Target, an EfeO-type cupredoxin-like domain-containing protein from Azospirillum: MMSERGFAVGAAVLALWVGTAWAAEVVVEQQNKAFTPPSVTAQVGDTLTFTNGDLYTHNMFSGTLGHEFNLGGQNPGEKKSIRLTKAGTFEVECQIHPRMHLTVTVK

Starting minibinder: QEEEEDDAEDDEDDPNGTFEEELKKLRRRYRRRFRREKRQIRRQGEKEGLSEEEVKRKIANLRKRLKREFKEDKKILRKNVAINEELRRRQQQ

Structure prediction before any mutation:
Amino acid sequence: MMSERGFAVGAAVLALWVGTAWAAEVVVEQQNKAFTPPSVTAQVGDTLTFTNGDLYTHNMFSGTLGHEFNLGGQNPGEKKSIRLTKAGTFEVECQIHPRMHLTVTVK
Amino acid sequence: QEEEEDDAEDDEDDPNGTFEEELKKLRRRYRRRFRREKRQIRRQGEKEGLSEEEVKRKIANLRKRLKREFKEDKKILRKNVAINEELRRRQQQ
Repeated sequence: MMSERGFAVGAAVLALWVGTAWAAEVVVEQQNKAFTPPSVTAQVGDTLTFTNGDLYTHNMFSGTLGHEFNLGGQNPGEKKSIRLTKAGTFEVECQIHPRMHLTVTVK
Repeated sequence: QEEEEDDAEDDEDDPNGTFEEELKKLRRRYRRRFRREKRQIRRQGEKEGLSEEEVKRKIANLRKRLKREFKEDKKILRKNVAINEELRRRQQQ
């Protein structure tokens, strides 16, 4: 006779962490002349933070209509952030290193 | 003169030349960006029924903004080229 004494209660602890969705921070690292990860999904109200782990200075530019910005130069070790106020999808690139591209989807 | 050739290939490579060579590429990218964003302003102006004066004002503002951004990116380029020159010097020991 096999009996399972339902110990399914342990999984309920993980649900407590999900309630921290006020203003999430989405982090994108710049390293080896690339954005990592190369695409992200965020929510309206989130903060998008760029870190620079490269030895070069980069900038973060978007020319997507409705999502235009240029955060200027970001030296190695600096952080720069923007608040995401509009839903949509936009591209971020470095004007110095034209192969650097990031896709951001804001829901 | 030679606009298509300048627009096509040099802009996609990472900077690895002299400052003057790379500055020429950066200038081409900004010229292309100005043309593209000016077209977007004109299309949006037609869609929204903006006056000719309002469209001209937006284009003038675009030109001023891109001039400032180009100046900043030129400084970044100079710094990054100097890093590459130092790396090459270390290679020579």

All structures and binding effects described here are computed predictions, not laboratory measurements.

## Mutant 1

E12Q, D13N, Y30V and Q44D together sharply reduce predicted binding. The mutant cannot be placed reliably on the target. Binder loop residue D13 originally forms a salt bridge with target R99, so neutralizing it and its neighbor may weaken that attraction, although the helix 2 swaps could also contribute.

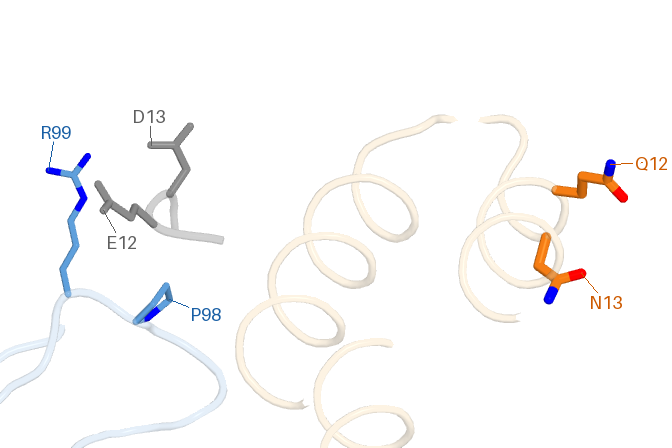
D13N and E12Q near target P98 and R99, with the mutant laid onto the earlier pose (old side chains gray, new ones orange, target residues blue). The close-ups each come from a single predicted structure, whose polar contacts are dashed; only those that persist from model to model count as bonds in the text.

## Mutant 2

With E37R and I83V, predicted binding is improved, and both swaps are kept. In helix 2, position 37 trades a marginal contact with target F61 for one with E68, whose charge suits arginine. In helix 3, the smaller valine still rests against target Y56. The loop's salt bridges also rearrange, leaving the source of the gain unclear.

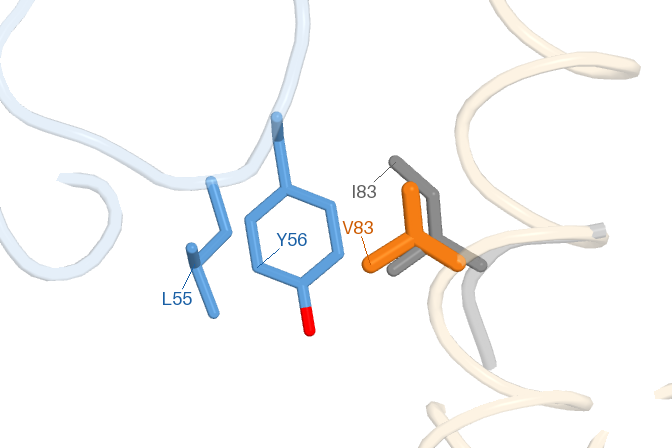
I83V beside target L55 and Y56.

## Mutant 3

Y30M with D73N outperforms in silico and becomes the best design so far. Binder position 30 only grazes target Q95, before and after. In helix 3, N73 retains the hydrogen bond to target N59 and adds one to Q95. An amide can donate as well as accept hydrogen bonds, which may help here, though neither swap is tested alone.

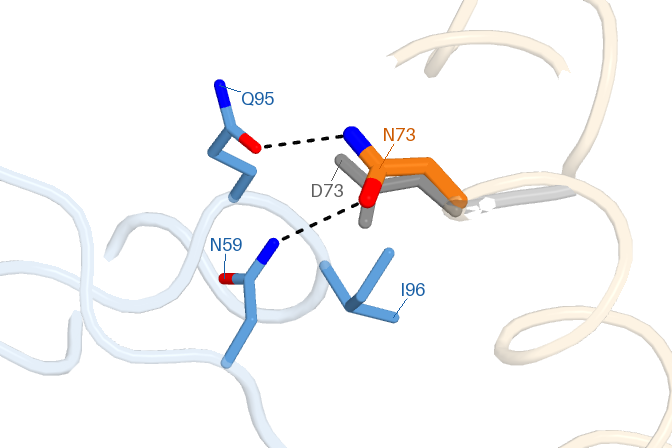
D73N among target N59, Q95 and I96.

## Mutant 4

E12R, R37K, E69Y and N73H are predicted to destabilize the complex severely. No dependable pose emerges. Binder E69 and N73 previously hydrogen-bond to target N70, Q95 and N59, and bulky rings may fit this polar cluster poorly.

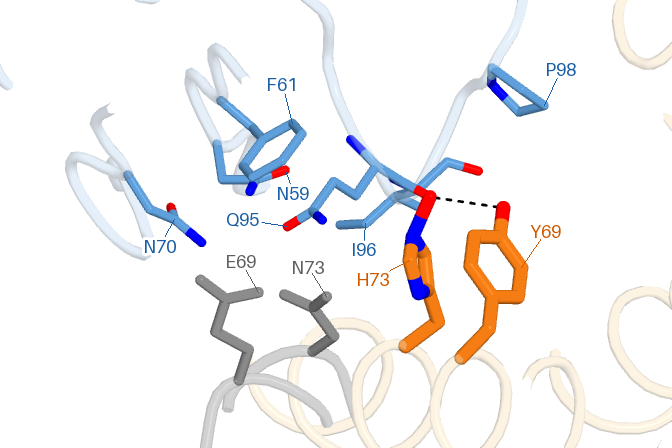
N73H and E69Y with target N59, F61, N70, Q95, I96 and P98.

## Mutant 5

D11S, E12D, R29Y and R37L greatly diminish predicted binding. The binder shifts, and positions 11, 12 and 37 hold no consistent contact. In helix 2, R29 had bonded to the backbone of target Q95 and lain against P98, whereas Y29 meets target V27, T36 and P37. Losing the arginine may remove an anchor.

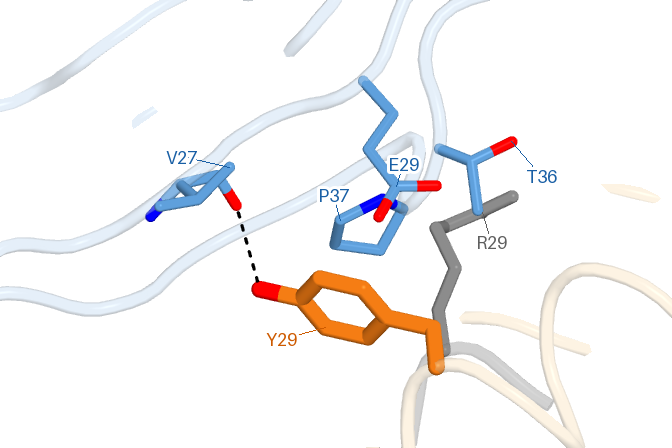
R29Y near target V27, E29, T36 and P37, with the old binder laid onto the new pose.

## Mutant 6

The combination of D11Y, R29K, I76F and L87I underperforms by a wide margin in silico. Binder K29 and F76 keep their predecessors' partners, but I87 loosens against target L55, and binder N73 loses its hydrogen bond to target N59. The larger phenylalanine may disturb the seating of helix 3, though these contact changes hardly explain so large a drop.

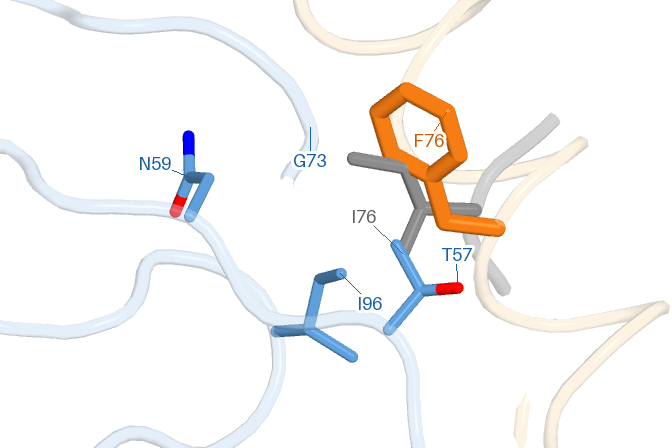
I76F against target T57, N59, G73 and I96.

## Mutant 7

D11Y and E69Q leave predicted binding essentially unchanged, and neither is kept. Binder Y11 lies against target P98, while Q69 bonds to target Q95 but no longer to N70. Position 69 apparently needs no charge, and D11Y alone is unlikely to explain the previous drop.

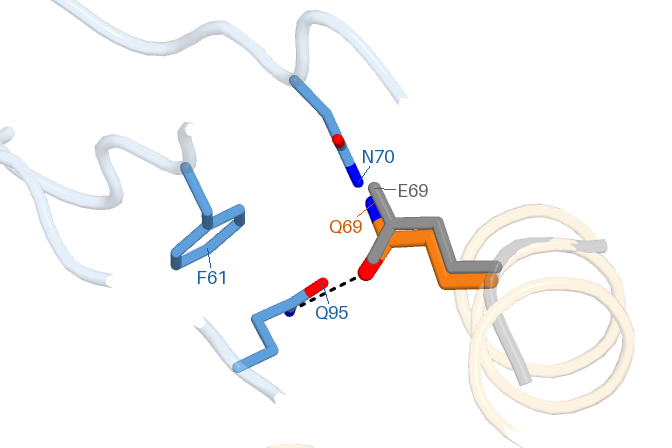
E69Q near target F61, N70 and Q95.

## Mutant 8

Predicted binding is greatly reduced by I76P and N80G. The pose becomes uncertain. Binder I76 had nestled against target T57, G73 and I96, while N80 had touched Y56 and bonded to the T57 backbone. Proline removes a backbone hydrogen-bond donor and glycine adds flexibility, so the pair may disrupt helix 3.

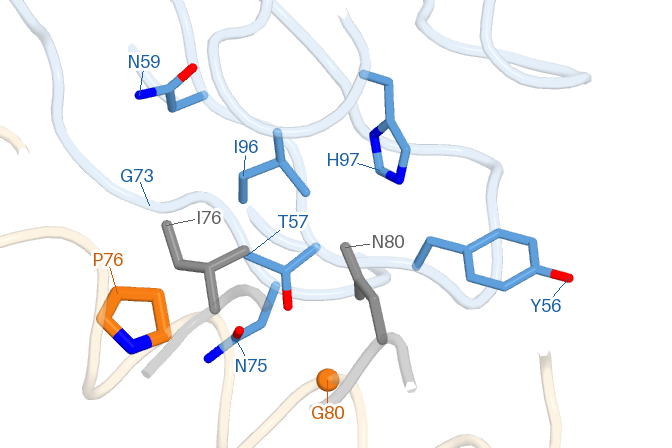
I76P and N80G with target Y56, T57, N59, G73, N75, I96 and H97.

## Mutant 9

D13E with R37K performs about equally in silico, so the best design so far stands. Binder E13 pairs with target K33 instead of R99, which binder E12 takes over, and K37 only brushes target G63. The loop's acids appear able to exchange partners.

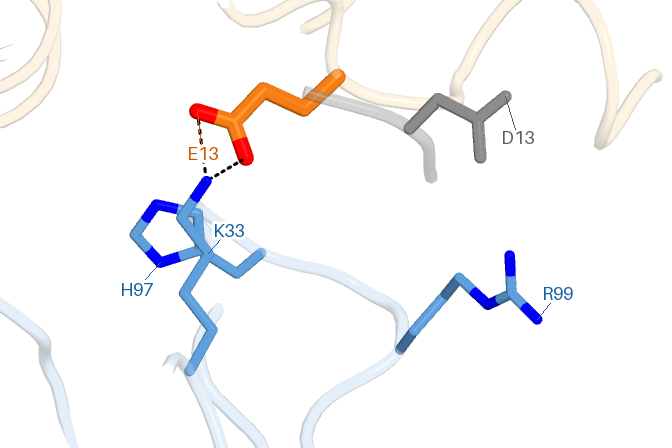
D13E near target K33, H97 and R99.

## Mutant 10

D11I, R33S, Q40D and E69D are predicted to boost binding, and all are carried forward. The shorter binder D69 keeps hydrogen bonds to target N70 and Q95 and now also packs against Q95. Binder I11 and D40 lightly touch target P98 and L65, respectively. Binder S33 gives up the arginine's contacts with target F61 and E93, but R37 reaches both in this design, suggesting that one arginine suffices there. No single swap can be credited.

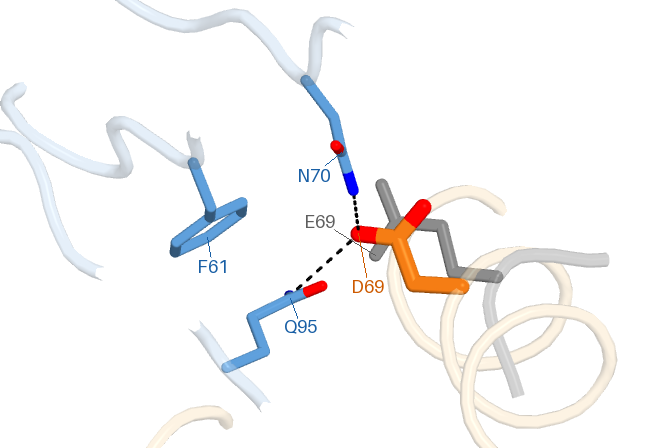
E69D beside target F61, N70 and Q95.

## Mutant 11

Predicted binding is about the same with L26I, R37K, Q44H and N84D, which are not adopted. Binder K37 loses target F61 and the E93 salt bridge, while I26 settles against target I96, possibly compensating. Binder H44 and D84 preserve the contacts with target L65 and Y56, respectively.

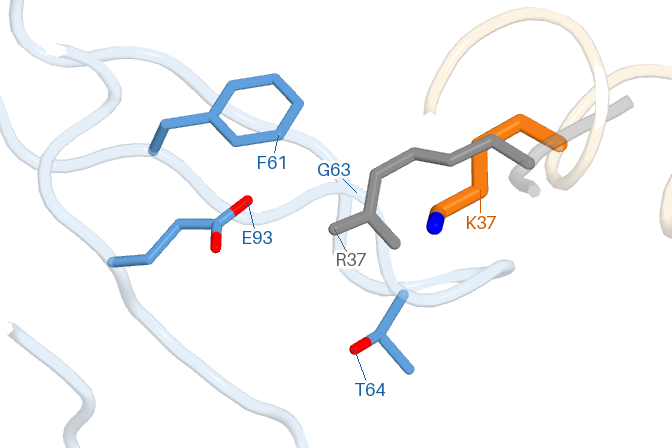
R37K near target F61, G63, T64 and E93.

## Mutant 12

I11L, N73Q, K79P and N84D are predicted to destabilize the complex substantially. The longer binder Q73 loses target N59 and I96, and P79 loses the hydrogen bond to target N75 and may distort helix 3. Binder L11 remains peripheral, and a new salt bridge from D84 to target K33 does not make up the deficit.

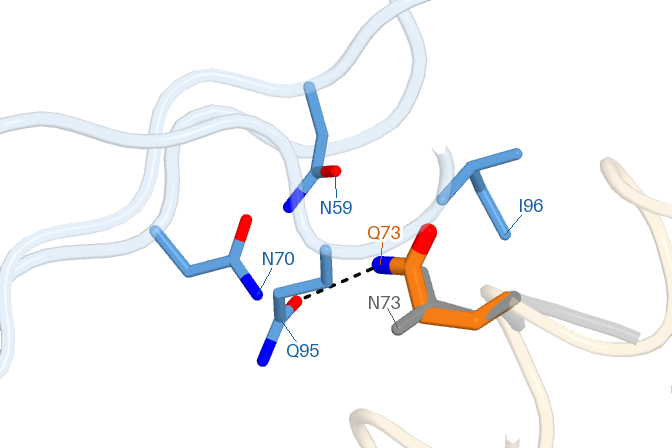
N73Q among target N59, N70, Q95 and I96.

## Mutant 13

D13E, R37M, I76L and N80G have little net effect on predicted binding and are set aside. Binder E13 still pairs with target K33, M37 covers F61 and G63 without the salt bridge, and L76 keeps isoleucine's partners. Binder G80 loses the bond to target T57. Its tolerance here points to proline as the likelier problem in mutant 8.

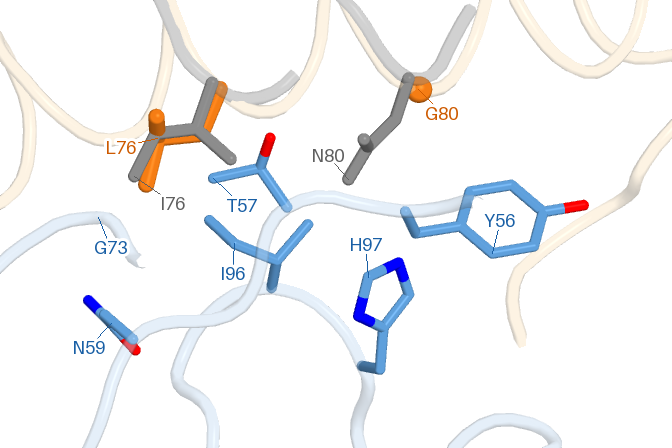
I76L and N80G with target Y56, T57, N59, G73, I96 and H97.

## Mutant 14

E9A, S33R, D40Q and N73D reduce predicted binding. Binder A9 cannot form the salt bridge with target R99, D73 lacks the hydrogen bond to Q95, and Q40 leaves L65. The restored binder R33 occupies target F61 while R37 turns from E93 to E68, suggesting that the arginines compete for space.

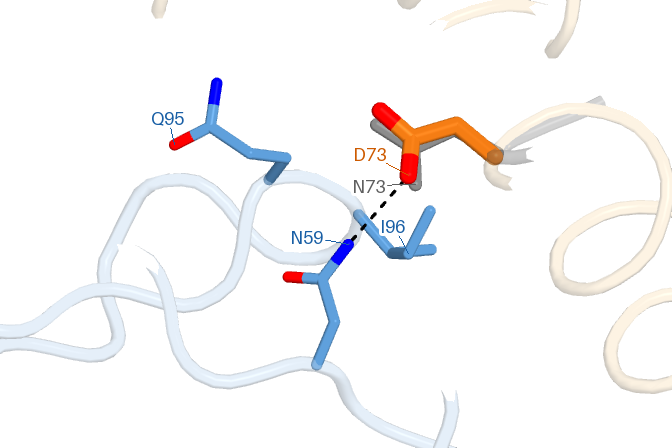
N73D beside target N59, Q95 and I96.

## Mutant 15

With D10S and E12R, predicted binding is effectively unchanged, and the swaps are dropped. Binder S10 leaves target P98, and R12 loses the salt bridge to target R99, as expected for like charges. The loop's remaining acids may provide enough attraction.

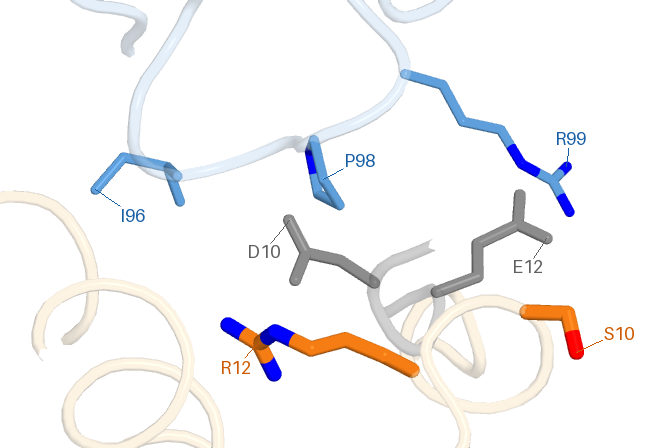
E12R and D10S near target I96, P98 and R99.

## Mutant 16

The mutant carrying D10E, D13E, N73D and I76L underperforms in silico. Binder E10 loosens from target P98, while E13 and L76 retain their partners. Binder D73 and D69 both lose hydrogen bonds to target Q95, perhaps because neighboring acids repel. D13E and I76L were tolerated earlier, so suspicion falls on N73D, shared with mutant 14.

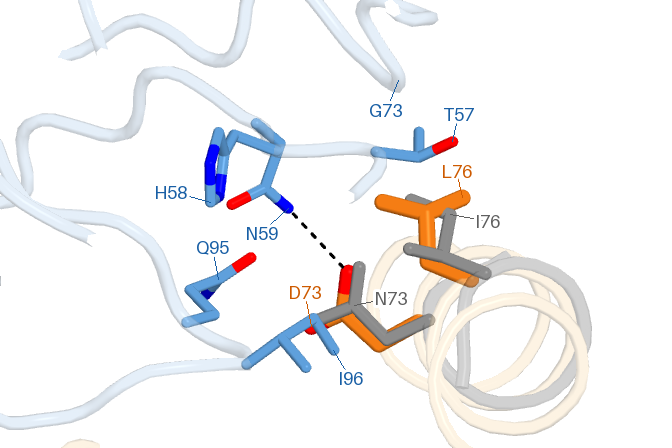
I76L and N73D with target T57, H58, N59, G73, Q95 and I96.

## Mutant 17

E12D and I41T leave predicted binding roughly level and are not retained. Binder D12 trades its salt bridge with target R99 for a backbone hydrogen bond, while binder D13 and D14 pair with target R99 and K33. Position 41 in helix 2 stays at the fringe of target L65.

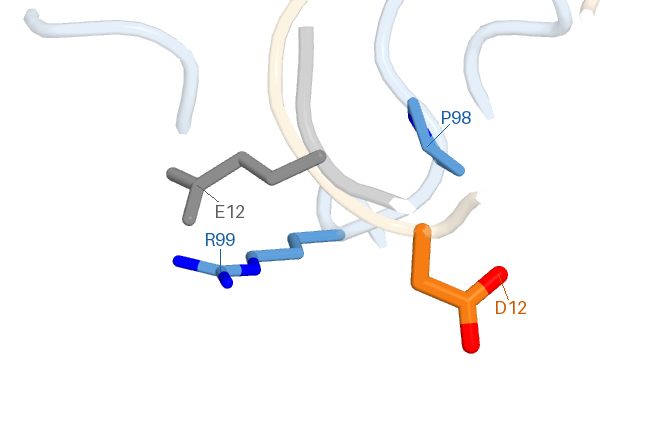
E12D near target P98 and R99.

## The final design

Mutant 10 is the best overall, with a confidently modelled interface and predicted binding far above that of the start. It carries D11I, Y30M, R33S, E37R, Q40D, E69D, D73N and I83V.

Final sequence: QEEEEDDAEDIEDDPNGTFEEELKKLRRRMRRSFRRRKRDIRRQGEKEGLSEEEVKRKIANLRKRLKRDFKENKKILRKNVAVNEELRRRQQQ

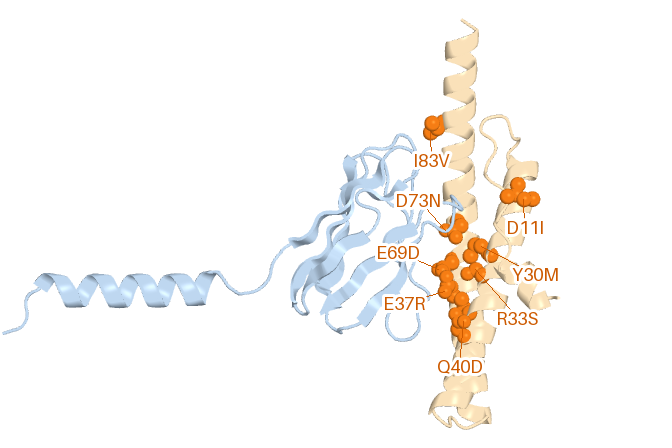
The final complex, with the target pale blue, the binder pale orange and side chains that differ from the start shown as orange spheres.

## What the predictions favor

Since swaps always come in groups, preferences at single positions are inferences. The predictions favor an unbroken helix 3 with compact polar residues facing target N59, N70 and Q95, notably aspartate at binder position 69 and asparagine at 73. Position 76 suits isoleucine or leucine against target T57 and I96. Binder N80, V83 and N84 cover target Y56 with some latitude, and K79 bonds to target N75.

In helix 2, the predictions favor arginine at 29, beside target P98 and the nearby backbone, and a long side chain at 37 over target F61 and G63. The binder loop spanning 9 to 14 suits an overall negative charge facing target K33 and R99, with individual acids replaceable.

The changes to avoid, each seen only in mutants with weaker predicted binding, are proline in helix 3, aromatic rings at 69, 73 or 76, glutamine or a return to aspartate at 73, and replacement of R29.